The binder covered a largely hydrophobic surface of FabG, the 3-oxoacyl-[acyl-carrier-protein] reductase of Pseudomonadota, made up of a β-strand and the helices on either side of it. All structures and binding effects described here came from computation, and none was measured.

Target sequence: MKEAGFGRILNMSSRAALGKELRSAYAATKAGLLGMTRVWALELGRFGITANAIGPGPIRTELFERANPPDSPRTQAIIDSIPVKRLGMPDDIAQAAAFFLDARSGFVTGQVLYVCGGMTVGVAGV

Starting minibinder, 89 residues: MEEVSLEELLERMEEAAEEGRKVLAILFSEDGSVRVYVADSIEEARELIAYSLEKYGFIDMVLVIGGNSKEAVEEIKKIVKEFVESRKS

In silico complex, binder last:
């Protein structure tokens, strides 16, 4: 008996995280992610391969904290813009990646997930 | 987690498919070049994600699990090659 094909493709795009000129770069990055992910999902599904993408929101790292000290008004303004009222951690992104890579996630394909604490669902986030 | 050449990754995927095994690869783009890693677990992939965010504040990588059949592996190999080619400058 021949086992069905299996594969997982997960695109971890970095362009959405590149700074305050986010509207144009963010839109181009978003369109690129959608197009690439959708084409792969459509072409590869018959091989048991899923293709998805993650767009991260603001993540608390040493680099972030140097630019945005924890007690500064700027950092608080960033947190206030996030519905869950905290910065993400690297593990928040890694956990979402694990979901897409899991063998049990085979019905999830062609999707772009923003792991952002809800930051991207507001009008200002377009 | 082991850094390998693209050619070595492709060879490992073919071997794994013949044995019905899977290969987890992470392709990380940095400064116009691509580094290729083979990981033993998703937990190791989590470490590279965290490293990228800590050091660069962003992520530019593709994670792929090469399948357990020759047909699926051939498709994954195409994706891997496309990622590498798209990041050459």

The binder's third strand paired with the target strand, its second helix lay against the target's Pro90–Leu101 stretch, and its third helix reached target Trp40, Leu44 and Phe47. Each mutant carried swaps in the binder and was compared with the parent sequence, the best design up to that point.

For Leu63→Met + Gly67→Asp, the predicted binding verdict was neutral. Leu63, in the third strand, had hydrogen-bonded to the backbone of target Leu10 and nestled against target Leu10, Met12 and Leu101. Methionine only grazed target Arg8 and Ile9, while Asp67 kept its loop's backbone bond to target Phe6. A new backbone bond from binder Asp60 to target Met12 may have compensated.

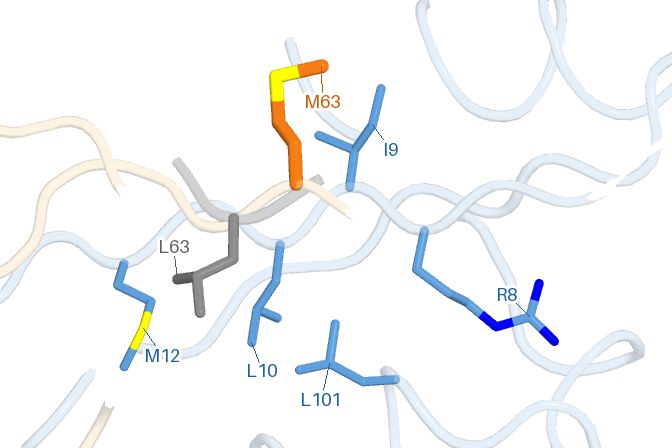
Leu63→Met near target Ile9, Leu10 and Met12, with the old side chain gray, the new one orange and target residues blue. Throughout, dashed lines are the polar contacts of just the one model drawn; the text goes by what most predictions agree on, which may be fewer bonds.

Met61→Gln + Glu75→Arg came next, and the computed verdict was neutral. Strand residue 61 traded its contacts with target Met12 for packing on target Ile9 and a hydrogen bond to target Asn11. In the third helix, Arg75 kept target Leu44, lost target Phe47 and Ile49, and came near the like charge of target Arg46. The binder shifted, and gains and losses perhaps cancelled.

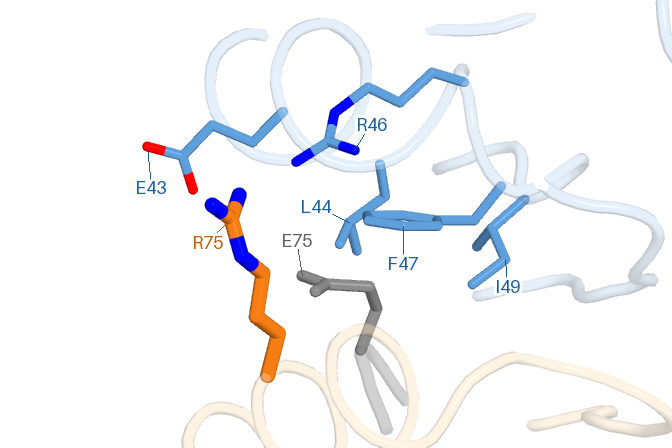
Glu75→Arg with target Leu44, Arg46, Phe47 and Ile49.

The Ile42→Trp + Leu63→Phe mutant was predicted to bind less tightly than the parent sequence. Trp42, in the second helix, added target Ala97 to its neighbours Ala98 and Leu101, but Phe63 exchanged the leucine's contacts for target Ile9 alone. The binder moved, possibly to accommodate the larger rings.

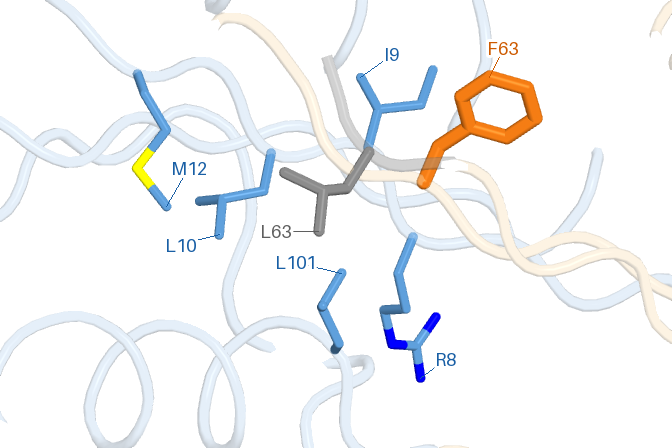
Leu63→Phe with target Ile9, Leu10, Met12 and Leu101.

Glu2→Ser + Ala50→Leu weakened modelled binding. Residue 2 had no lasting target contact in either form. Ala50 had rested on target Pro90, and leucine also reached target Asp91 and Ala94. Yet the binder shifted and its Ile42 left target Ala98 and Leu101, suggesting that the extra bulk wedged the second helix away.

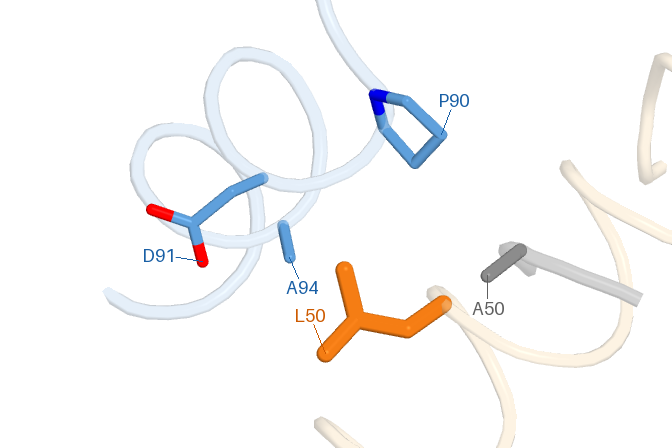
Ala50→Leu with target Pro90, Asp91 and Ala94.

The predicted outcome of Asp60→His + Glu75→Phe was a loss. Asp60 had only skimmed target Met12 and Ser14, whereas His60 bonded to the Met12 backbone as the binder moved. Phe75 retained target Leu44 but lost target Phe47 and Ile49, so the rigid ring may have fitted that hydrophobic patch poorly.

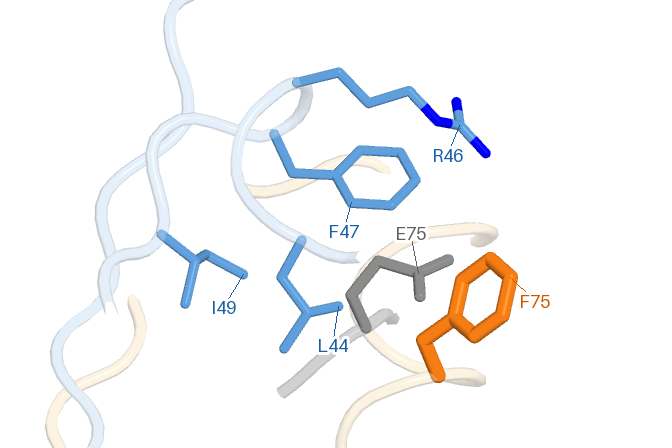
Glu75→Phe with target Leu44, Phe47 and Ile49.

With Phe58→Tyr + Ile76→Leu, affinity was expected to hold steady. Loop residue 58 moved from target Ser14 and Ala17 to target Arg15. Leu76, in the third helix, covered target Ile9 and Ile49 as isoleucine had, consistent with their similar size and hydrophobicity.

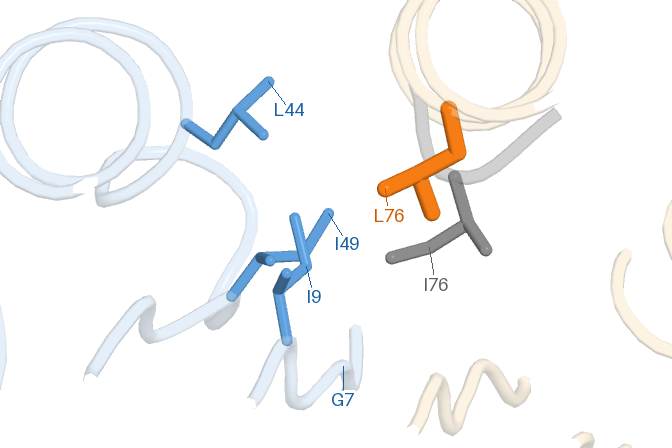
Ile76→Leu with target Ile9 and Ile49.

Looking at Ile65→Leu + Ile79→Leu, the modelled verdict was neutral. Strand residue 65 gave up its packing against target Phe6, Arg8 and Leu101 and its backbone bond to Arg8, merely brushing target Phe6 and Gly7. Leu79 kept target Trp40 and Leu44 but lost target Ile9. As the binder shifted, its Met61 settled on target Ile9 and Trp40, perhaps offsetting this.

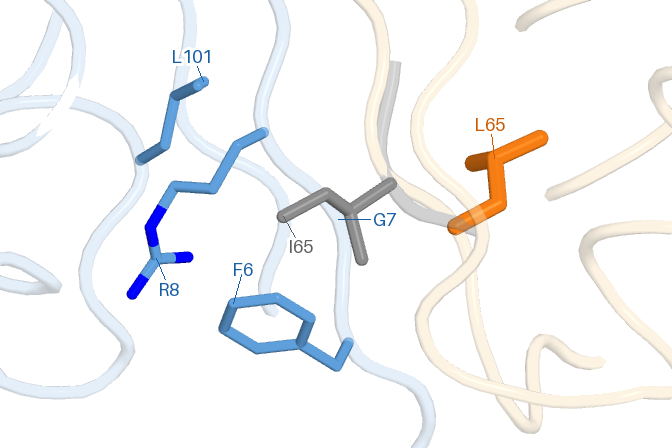
Ile65→Leu with target Phe6, Gly7, Arg8 and Leu101.

Arg46→Tyr + Glu71→Leu was evaluated, and the predicted verdict was a loss. Binder Arg46, in the second helix, had formed a salt bridge with target Asp91 and leaned on target Ala94. Uncharged tyrosine lay against target Ala98 and Leu101 instead. Since residue 71 stayed on target Phe47, the missing salt bridge was the likelier cause.

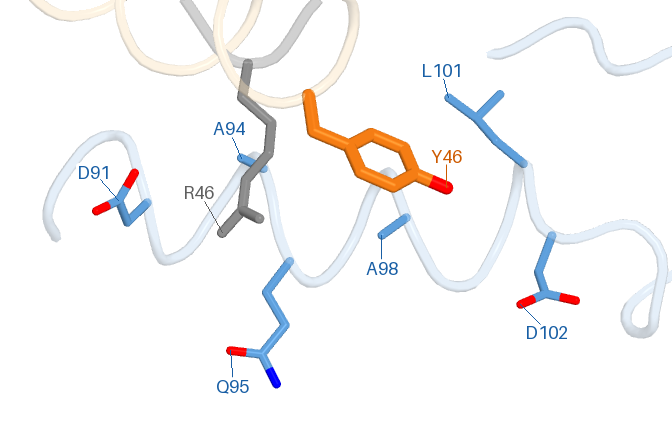
Arg46→Tyr with target Asp91, Ala94, Ala98 and Leu101.

The Asn68→His + Ala72→Met mutant was computed to bind about as tightly as the parent sequence. Loop residue 68 made only glancing contact around target Ala4 and Gly5, before and after. Met72, in the third helix, kept target Ile49 and exchanged target Gly5 for Phe47, apparently an even trade for a flexible hydrophobic chain.

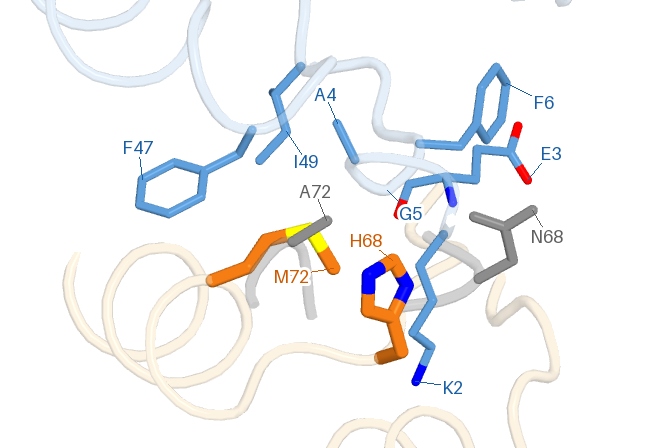
Ala72→Met + Asn68→His with target Ala4, Gly5, Phe47 and Ile49.

Phe58→His + Ile65→Gln strengthened predicted binding, and this mutant became the parent sequence. His58 lost the phenylalanine's hold on target Ser14 and Ala17, and Gln65 kept only a light touch on target Phe6. Binder Asp60 and Val62 gained backbone bonds to target Met12 and Leu10, as though the strand pairing had slipped by one residue. Polar side chains may have suited positions now more exposed, but similar pairing had appeared in unimproved mutants, so the contacts did not fully explain the gain.

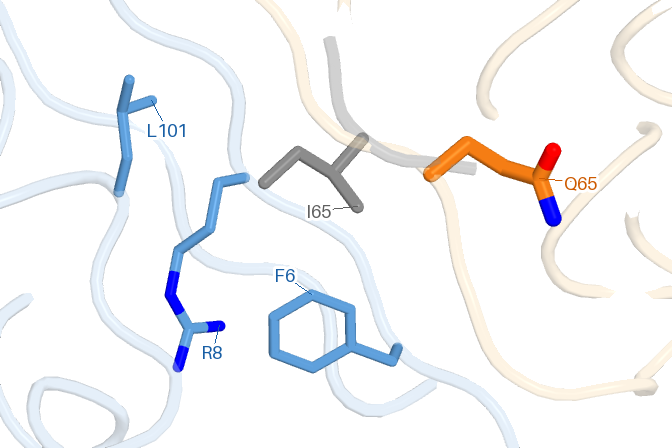
Ile65→Gln with target Phe6, Arg8 and Leu101.

The computed outcome of Met61→Arg + Glu75→Ile was an improvement, and both swaps joined the parent sequence. Arg61 preserved methionine's packing on target Ile9 and Trp40 and added a hydrogen bond to target Asn11, pairing a long carbon chain with a polar tip. Ile75 held target Leu44 and Phe47 and recovered target Ile49, which neither arginine nor phenylalanine had done. Either swap, or both, could have supplied the gain.

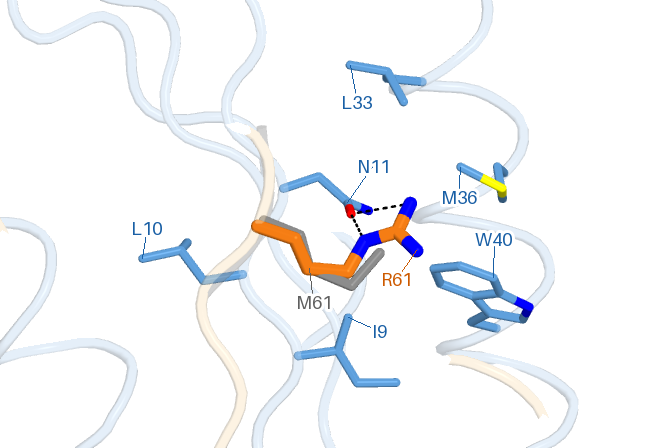
Met61→Arg with target Ile9, Asn11 and Trp40.

With Ser29→Pro + Val62→Ile, affinity was expected to fall. Residue 29 stayed clear of the target, and Ile62 repeated valine's backbone bond to target Leu10 and its packing on target Leu10 and Leu101. The contacts offered no explanation, though proline may have strained the binder's first strand.

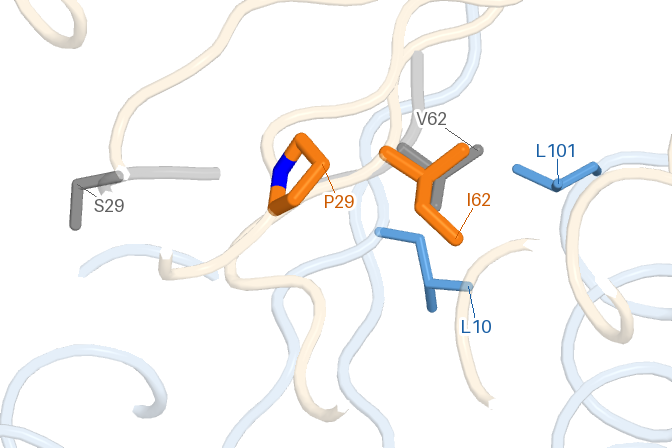
Val62→Ile + Ser29→Pro, with target Leu10 and Leu101.

For Glu18→Arg + Lys22→Ser, the predicted verdict was neutral. Residue 18, in the first helix, had no stable target contact with either charge. Ser22 gave up the lysine's contact with target Phe6, which therefore seemed dispensable.

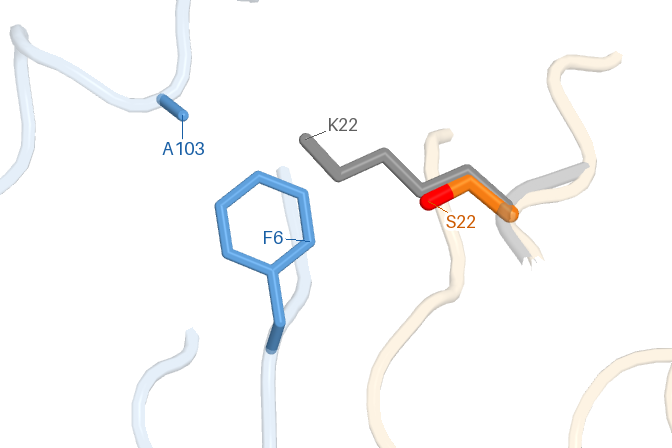
Lys22→Ser with target Phe6 and Ala103.

Glu54→Asp + Ala72→Phe was assessed, and the modelled verdict was a loss. The shorter Asp54, in the second helix, kept a hydrogen bond to the backbone of target Glu62 and added another, but sat close to that residue's negative charge. Phe72 pressed on target Gly5, Phe6, Phe47 and Ile49, which alanine had only brushed, while binder Asn68 lost its backbone bond to target Ala4 and binder Ile75 left target Ile49. Repulsion, crowding or both could have been responsible.

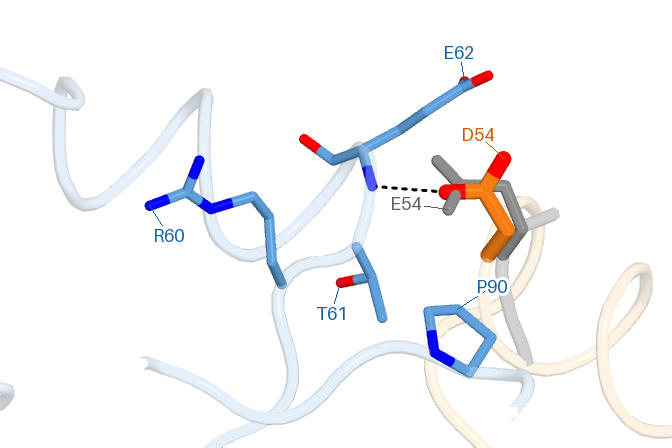
Glu54→Asp with target Thr61, Glu62 and Pro90.

The Arg46→Phe + Leu63→Glu mutant was predicted to bind less tightly than the parent sequence. Phe46 lay over target Asp91, Ala94 and Gln95 but could not reproduce arginine's salt bridge to Asp91 or hydrogen bond to Gln95. Glu63 lost the leucine's packing on target Ile9, a nonpolar neighbour ill suited to a carboxylate. Both swaps plausibly contributed.

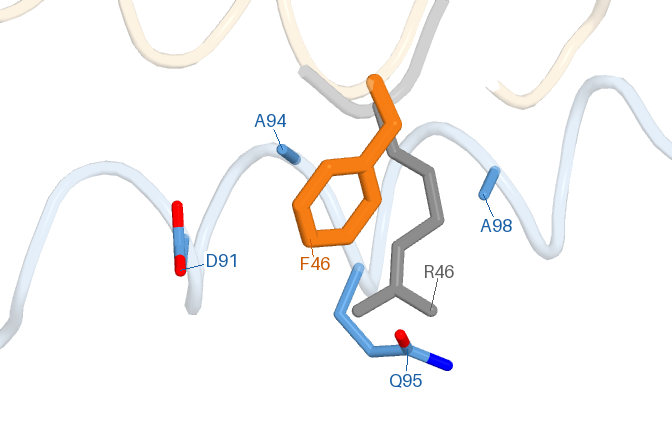
Arg46→Phe with target Asp91, Ala94, Gln95 and Ala98.

Arg46→Phe + Leu53→Asp sharply weakened predicted binding, and the binder could no longer be placed reliably, leaving its new contacts unknown. Leu53, in the second helix, had covered target Pro90 and Ile93. Because the previous mutant shared Phe46 and suffered less, the deeper loss pointed to putting a charge on this hydrophobic spot.

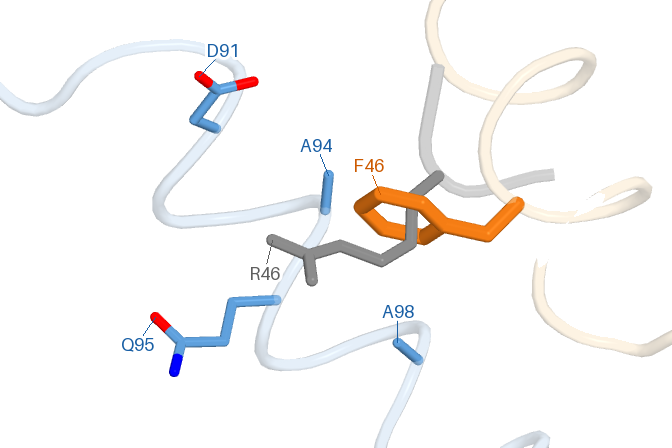
Arg46→Phe with target Asp91, Gln95 and Ala98.

The modelled outcome of Ile26→Val + Arg61→Gln was a loss. Residue 26, in the first strand, had no persistent target contact either way. Gln61 retained the hydrogen bond to target Asn11 but lost arginine's packing on target Ile9 and Trp40. As glutamine had earlier brought no gain over methionine, the hydrogen bond probably needed that fuller packing alongside it, although an effect of Val26 on the fold was not excluded.

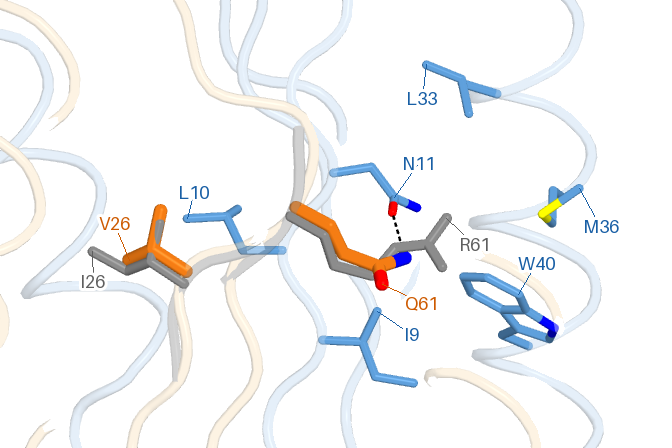
Arg61→Gln + Ile26→Val, with target Ile9, Asn11 and Trp40.

The best design overall carried Phe58→His + Met61→Arg + Ile65→Gln + Glu75→Ile. It was predicted to bind far better than the starting binder, with a confidently modelled interface.

Final sequence: MEEVSLEELLERMEEAAEEGRKVLAILFSEDGSVRVYVADSIEEARELIAYSLEKYGHIDRVLVQGGNSKEAVEIIKKIVKEFVESRKS

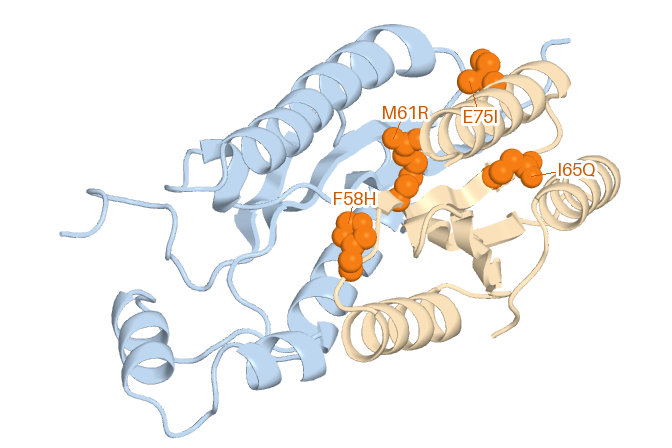
The final complex, with the target pale blue, the binder pale orange and the side chains that differ from the start as orange spheres.

The predictions favored a binder strand paired with the target backbone, through binder residues 60, 62, 64 and 66 to target Met12, Leu10, Arg8 and Phe6. Along it they favored arginine at 61, reaching target Ile9, Asn11 and Trp40, and modest aliphatic side chains at 62–64, while polar residues suited 58 and 65 when introduced together. In the binder's second helix, the preference was for arginine at 46 facing target Asp91 and Gln95, a small residue at 50, and leucine at 53 over target Pro90 and Ile93. In its third helix, aliphatic residues at 75, 76 and 79 covered target Trp40, Leu44, Phe47 and Ile49.

The predictions argued against losing the salt bridge from binder position 46, placing acids at 53 or 63, shortening the side chains at 54 or 61, putting proline at 29, and adding aromatic bulk at 42, 63, 72 or 75. Since every swap was tested with a partner, each of these single-position preferences remained an inference.